Nanobody design against a Bacillus DUF3221 protein

An asparagine, flanked on its strand by a glutamine and a leucine, marked the site addressed on this DUF3221 domain-containing protein from Bacillus. The binder was a 124-residue nanobody. All structures and outcomes here came from prediction, and binding was never measured.

Target sequence: MRKIGILVLAFFAFISGCNDKEENKIKTPKMQNLVGFILFKDDKSAVFLEGKHAPEKEDFELSQDRLIRKYKNHVVILGLSQIENKEDLVAGKKMKVWFNTLKESDPPKATIKKFNWL

Starting nanobody: QVQLQESGGGLVQAGDSLRLSCAASGRLIGIKNMGWFRQAPGKEREFVAGINLLDDSTHYADFVKGRFTISRDNVKNTVYLQMNSLKPEDTAVYYCAAVRFDYDLTDVGEVNYWGQGTQVTVSS

Structure prediction before any mutation:
Amino acid sequence: MRKIGILVLAFFAFISGCNDKEENKIKTPKMQNLVGFILFKDDKSAVFLEGKHAPEKEDFELSQDRLIRKYKNHVVILGLSQIENKEDLVAGKKMKVWFNTLKESDPPKATIKKFNWL
Amino acid sequence: QVQLQESGGGLVQAGDSLRLSCAASGRLIGIKNMGWFRQAPGKEREFVAGINLLDDSTHYADFVKGRFTISRDNVKNTVYLQMNSLKPEDTAVYYCAAVRFDYDLTDVGEVNYWGQGTQVTVSS
């Protein structure tokens, strides 16, 4: 109830009766992020290998379906529709991506908002 | 789709040590922190220790600092809780916990995945 540091006390005195109860934890969501590597991309999407271990060189010669089966629990499909500079995306280079929601399809999907190289 | 399997609980004497393990399996995408909670009979579940899977930084509840150590094995996706100098008040069911992304592992209400628990009983 009383962890909010907001005090609007400059113009009246007794505001204290209306604070919260009931185990409410107000959490402002941040964009989520993942670290990993693009294995394959086209104009709309990318196959993303989540993790800190670089893909094997042979992975870049595998089909999209083979990559998804090989790495099944570590693959996310990235939607690229909200990225202005998607031509700058490079396969095999370590990166961080940001998104609002991970959709729990199989494999999971996320429309990314931005990325940085690591 | 994430499974957390605890092991290593049991009955020990006060002053003894015990090592708990938590093996994680399934779709671990976005799991960034793992750790332990405990729940004694009639009490609420409380945070014990956590580890960040990206940088291995650790965090401990005040009541166990100095006696318990959390660590992990990246290859096995396993987190360990070494519990030394056990006291009867450490008797509880210990639960492995995991959070995705920026959820707060220290907040029981934000934990995304739980194990089934392992009993630790410390006799005097």

Residues are numbered sequentially along each chain, without an antibody scheme. In the starting model, the binder's CDR1 placed Lys32 against target Asn33 and Ile29 against target Leu34, Asn73, His74 and Val76. Its CDR3 supplied Phe101 and salt bridges from Arg100 to target Glu104 and Glu110 to target Lys27. Each variant was built on the baseline, the best design up to that point, and compared with it.

G26Y+R27T+D107Y was a far poorer predicted binder and was dropped. In CDR1, Arg27 had formed a salt bridge with target Asp106, hydrogen-bonded to the backbone of Ser105 and leaned on Pro108. Binder Gly26 only grazed target Asn73, and Asp107 in CDR3 had no steady partner. The variant could not be placed reliably. Threonine lacks arginine's reach and charge, but any of the swaps could have been responsible.

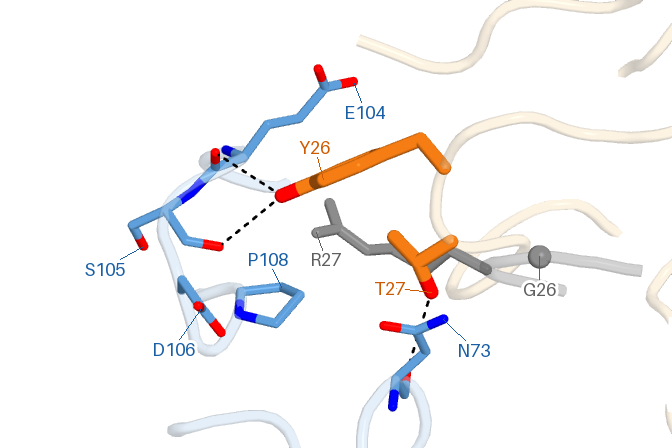
R27T and G26Y near target Asn73, Ser105, Asp106 and Pro108, with old side chains gray, new ones orange and target residues blue. In every panel, a dashed line is a polar contact in that particular model; the text counts only contacts that most of the models share.

F101M, in CDR3, outperformed the baseline in silico and replaced it. The phenylalanine had rested on target Gln32, Leu34, Phe99 and Leu102, whereas the methionine lay against Lys30 and Met31 in a shifted pose. Binder Arg100 gained a hydrogen bond and packing with target Gln32. Binder Ile29 traded target Asn73 and Val76 for Glu50, and framework Arg72 no longer sat near the like charge of target Lys52. The flexible methionine may have allowed a better overall seating than the rigid ring did.

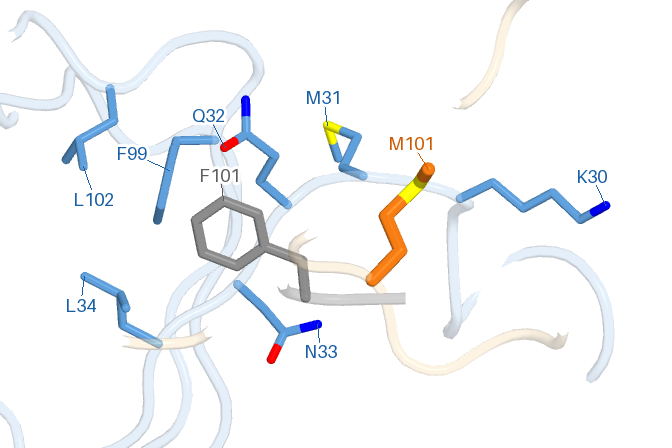
F101M beside target Lys30, Met31, Gln32, Leu34, Phe99 and Leu102.

With N112I the modelled interface deteriorated sharply, and the swap was set aside. Asn112 of CDR3 had packed against target Gln32, and the isoleucine variant had no dependable pose. That contact alone did not explain so large an effect.

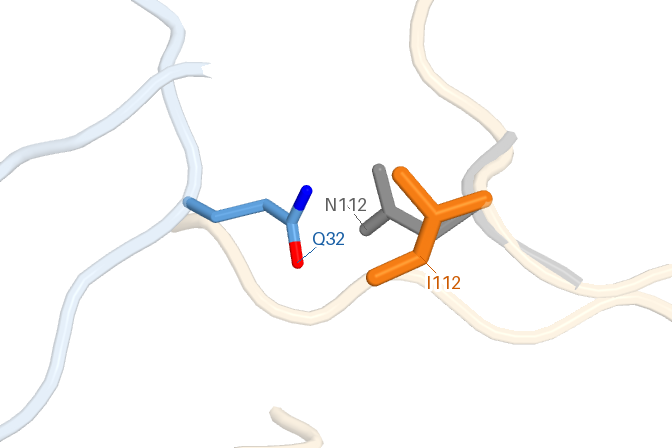
N112I beside target Gln32, with the variant overlaid on the earlier pose.

R27P+D102L+Y113L underperformed badly in silico and was discarded. Binder Arg27 had been hydrogen-bonding to target Asn73 and the Ser105 backbone and pairing with Glu104. In CDR3, Asp102 had a hydrogen bond to target Asn33 and a salt bridge to Lys96, while Tyr113 hydrogen-bonded to target Glu104. Proline and leucine side chains can make none of these bonds, which probably explained the lack of a settled pose, though the losses could not be separated.

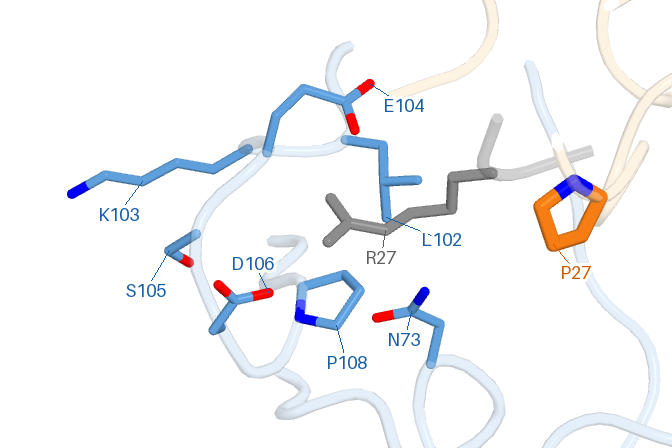
R27P near target Asn73, Glu104, Ser105 and Pro108, overlaid on the earlier pose.

R27S+D102Q+D107W was also a much poorer predicted binder and went no further. Serine and glutamine can hydrogen-bond, but neither could preserve the salt bridges to target Glu104 and Lys96. No convincing complex emerged. The bulky tryptophan at binder position 107 was another possible cause.

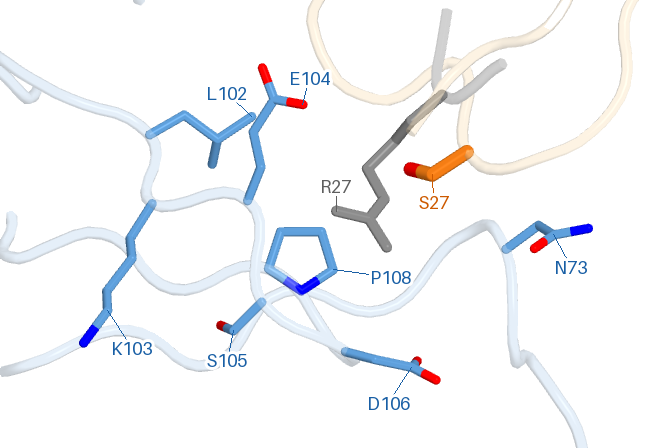
R27S near target Asn73, Glu104, Ser105 and Pro108.

R100K+D102V+N112F, all in CDR3, caused a steep deterioration of the modelled interface and was not kept. Binder Arg100 had hydrogen-bonded to target Gln32, packed along Gln32, Asn33, Leu34 and Phe99, and joined Asn33 backbone to backbone. Lysine retained the charge without the flat guanidinium group, valine removed the acid facing target Lys96, and phenylalanine added bulk beside target Gln32. The pose became uncertain, with no one swap identifiable as the cause.

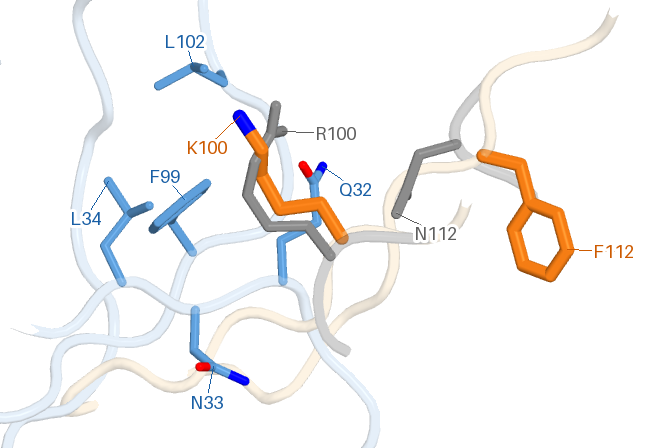
R100K and N112F near target Gln32, Asn33, Leu34 and Phe99, overlaid on the earlier pose.

D107N alone underperformed by a wide margin in silico, so the aspartate stayed. This CDR3 residue had no stable contact with the target, yet its neutral counterpart left the binder without a reliable placement. The contacts offered no explanation. The charge may have helped shape the loop or complement the target's lysines from a distance.

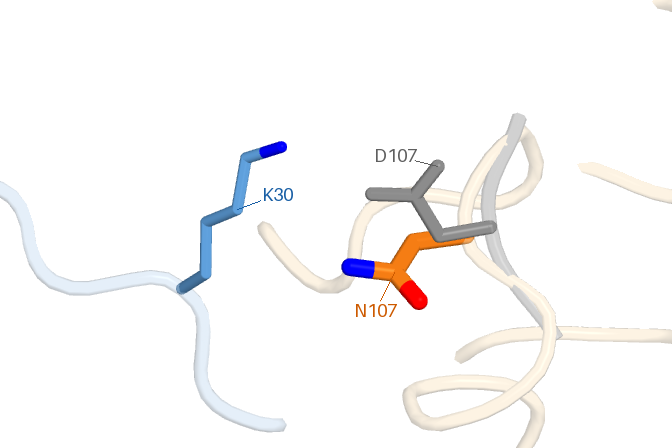
D107N and target Lys30, overlaid on the earlier pose.

D102E made a far poorer predicted binder and was rejected. Glutamate kept the charge of binder Asp102 and added one methylene, but no trustworthy pose remained. Engaging target Asn33 and Lys96 together apparently required an acid of aspartate's length, a reading consistent with the leucine, glutamine and valine variants.

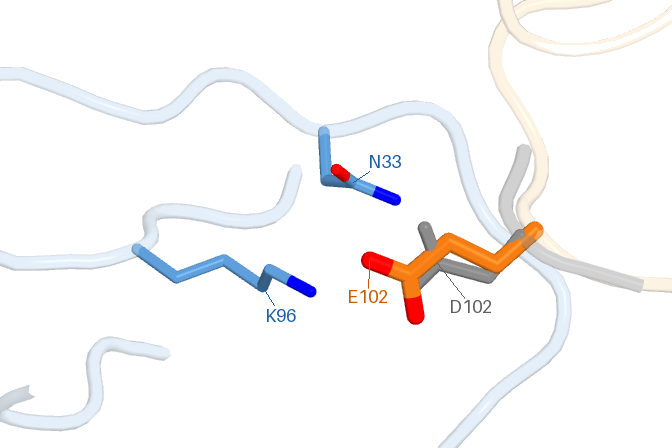
D102E beside target Asn33 and Lys96, overlaid on the earlier pose.

The CDR1 swap I29V greatly worsened the modelled interface, and the baseline stood. Isoleucine had packed against target Glu50 and His74, while the valine variant found no clear position on the target. Being one carbon shorter, valine may have left that space underfilled.

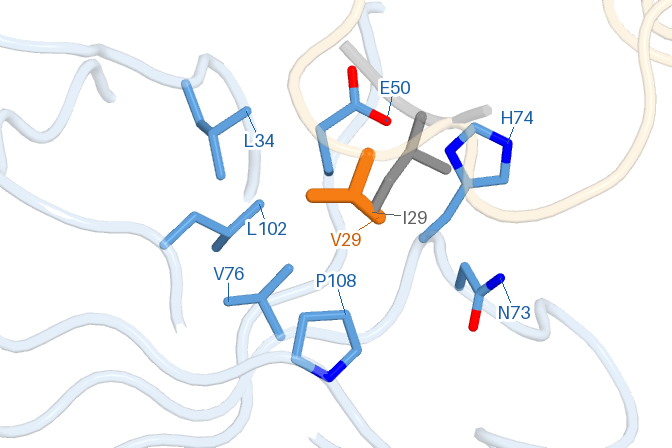
I29V among target Leu34, Glu50, Asn73, His74 and Val76.

I29T+G30F+R100F heavily underperformed in silico and was abandoned. Threonine made binder position 29 smaller and more polar. Phenylalanine put a ring where binder Gly30 had just brushed target Asn33, Leu34 and Glu50, and a second ring removed the side-chain hydrogen bond from binder Arg100 to target Gln32. Any of these might have accounted for the unresolved pose.

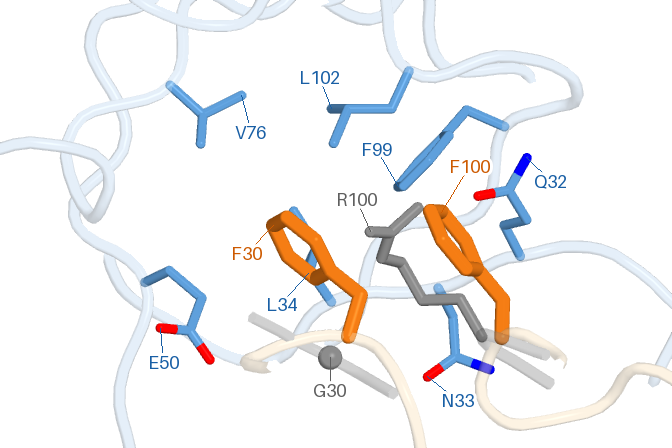
R100F and G30F near target Gln32, Asn33, Leu34, Glu50 and Phe99, overlaid on the earlier pose.

Y103D+E110D+N112I was a better predicted binder and became the baseline. In CDR3, Tyr103 had hydrogen-bonded to the backbone of target Thr28 and packed on Thr28 and Lys30, and the aspartate kept only the Lys30 contact. Binder Asp110 preserved the glutamate's salt bridge to that lysine, and Ile112 lay against target Gln32 as the asparagine had. Binder Arg100 and Met101 picked up packing with target Leu102 and Gln32, respectively. A second acid near the lysine plausibly helped, but no swap could be credited individually. N112I had been very damaging alone, so its effect evidently depended on the accompanying changes.

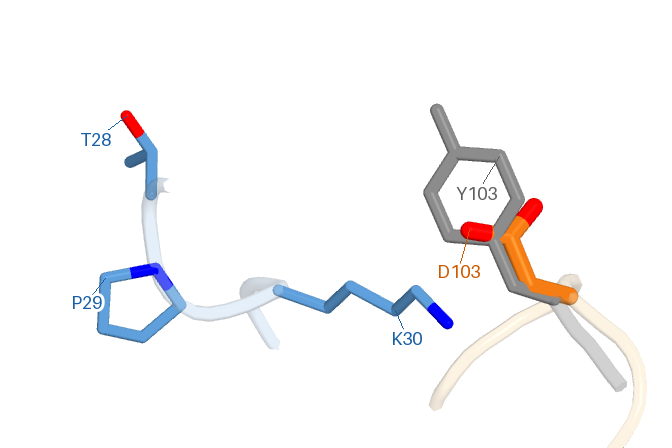
Y103D beside target Thr28, Pro29 and Lys30.

After K32V the modelled interface deteriorated severely, and the lysine was retained. This CDR1 residue had packed against target Asn33 and hydrogen-bonded to both its side chain and its backbone. Valine is short and has no side-chain donor, a likely reason the variant lacked a credible pose.

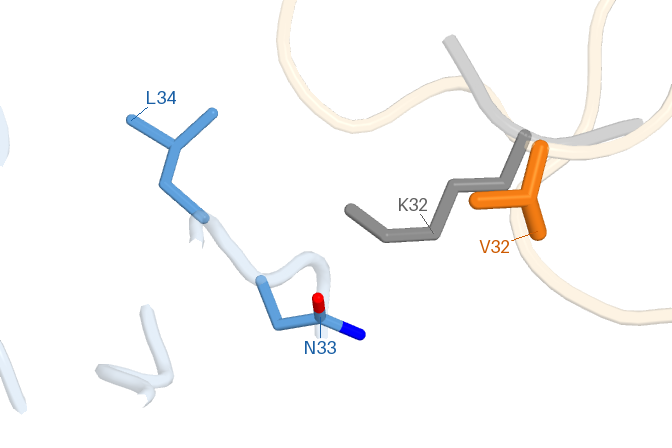
K32V beside target Asn33 and Leu34, overlaid on the earlier pose.

G30D, also in CDR1, was a much poorer predicted binder and was not adopted. Glycine had made only glancing contact with target Asn33, Leu34 and Glu50, and with aspartate the binder's placement was uncertain. The new side chain may have been crowded, and its charge would have been unwelcome near target Glu50.

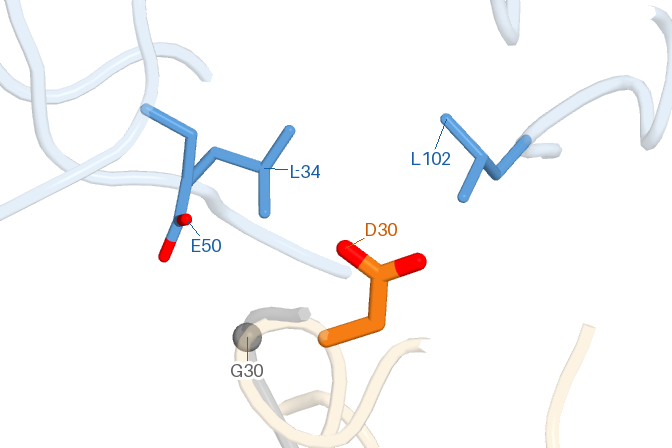
G30D near target Leu34, Glu50 and Leu102, overlaid on the earlier pose.

G30P fell far behind the baseline in silico and was dropped too. Here a pose persisted, with the proline against target Glu50. However, binder Ile29 lost its own packing on Glu50, and binder Arg27 lost hydrogen bonds to target Asn73 and the Glu104 backbone. Alongside the aspartate and phenylalanine variants, this suggested that the loop needed glycine's small size or backbone freedom.

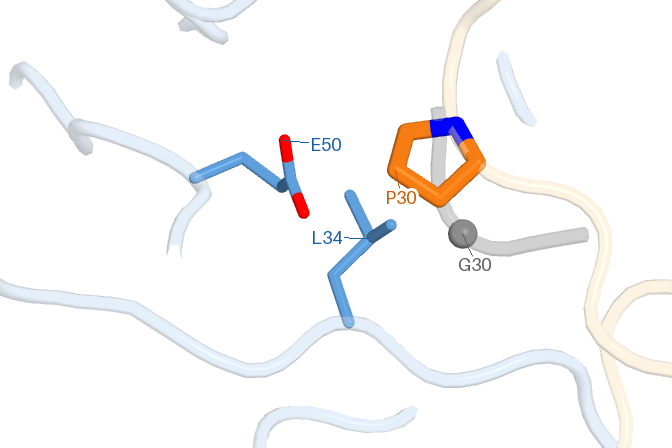
G30P beside target Leu34 and Glu50.

D110W was a poorer predicted binder, leaving the baseline unchanged. The tryptophan in CDR3 still packed against target Lys30, but the aspartate's salt bridge was gone. An aromatic face seemed an incomplete substitute for an opposite charge.

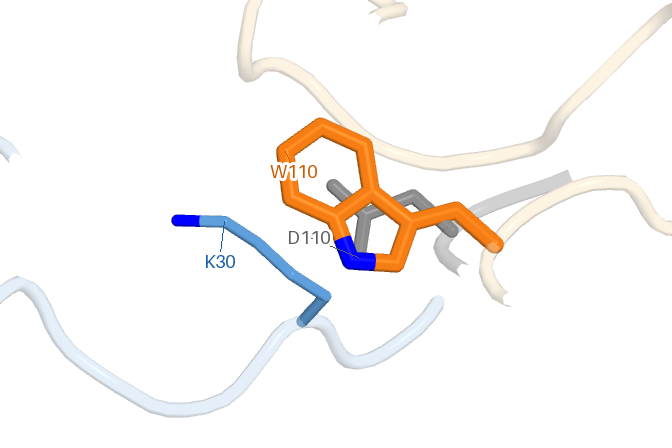
D110W beside target Lys30.

R100S brought a large deterioration in the modelled interface and was discarded. Binder Arg100 had hydrogen-bonded to target Gln32 and stretched across Gln32, Phe99 and Leu102. Serine could in principle keep the backbone bond to target Asn33, yet it gave no firm pose. The long side chain therefore appeared to matter, and the lysine and phenylalanine variants were compatible with a need for arginine specifically.

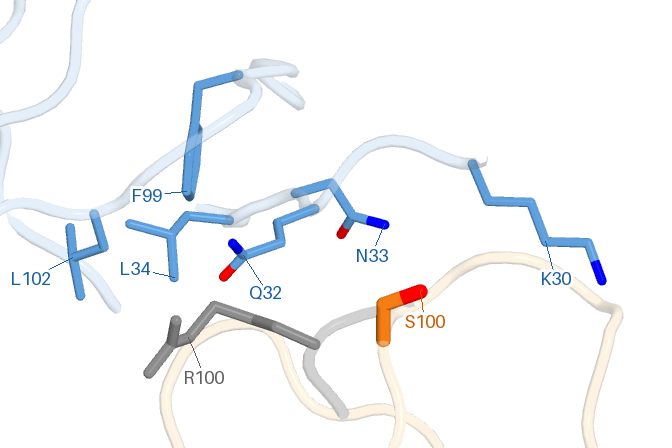
R100S near target Gln32, Asn33, Phe99 and Leu102, overlaid on the earlier pose.

G26Y by itself outperformed the baseline in silico and was carried forward. Neither glycine nor tyrosine at this CDR1 position touched the target steadily. Binder Ile29 gained packing on target Asn73, as did Arg100 on target Asn33, while binder Arg27 gave up a hydrogen bond and packing with Asn73 and its bond to the Glu104 backbone. The benefit was presumably indirect, through the shape of the loop. The swap's earlier poor showing may have reflected its companions, R27T and D107Y, or the different baseline.

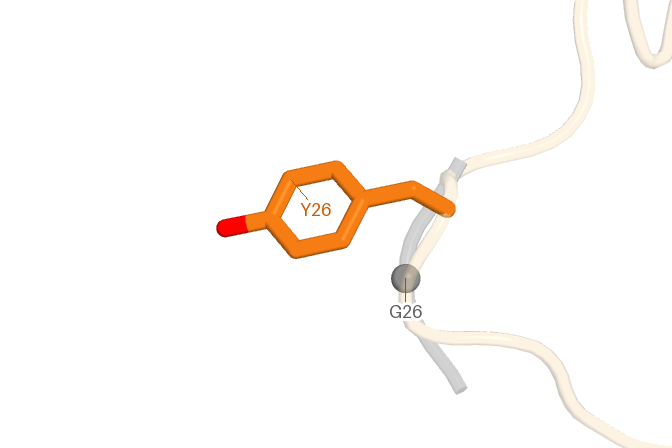
G26Y, with the old binder overlaid on the new pose and no target residue near enough to be drawn.

That variant was the best overall. It carried G26Y+F101M+Y103D+E110D+N112I, had a confidently modelled interface and was a far better predicted binder than the starting nanobody.

Final nanobody: QVQLQESGGGLVQAGDSLRLSCAASYRLIGIKNMGWFRQAPGKEREFVAGINLLDDSTHYADFVKGRFTISRDNVKNTVYLQMNSLKPEDTAVYYCAAVRMDDDLTDVGDVIYWGQGTQVTVSS

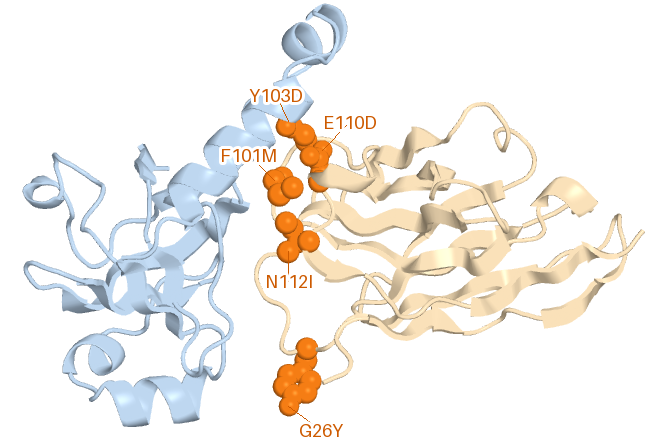
The final complex, with the target pale blue, the binder pale orange and side chains that differ from the start as orange spheres.

The predictions favored a binder gathered around target Gln32, Asn33 and Leu34. Binder Arg100 lay along that strand and reached target Phe99 and Leu102, Lys32 donated hydrogen bonds to target Asn33, and Asp102 linked target Asn33 and Lys96 with a short acid. CDR1 did best with a full-length isoleucine at 29, glycine at 30 and tyrosine at 26. Around target Lys30, the models preferred flexible methionine to phenylalanine at binder position 101, and binder Asp103 and Asp110 both formed salt bridges to that lysine in the final complex. Binder Tyr113 held target Glu104, while Ile112 on target Gln32 was favored only together with Y103D+E110D. Arg27 ended with just a backbone hydrogen bond to target Asn73 and was never swapped alone, so the need for its side chain remained open. The predictions argued against shortening binder residues 29, 32 or 100, lengthening Asp102, replacing Gly30, or removing the charge at 107 or 110.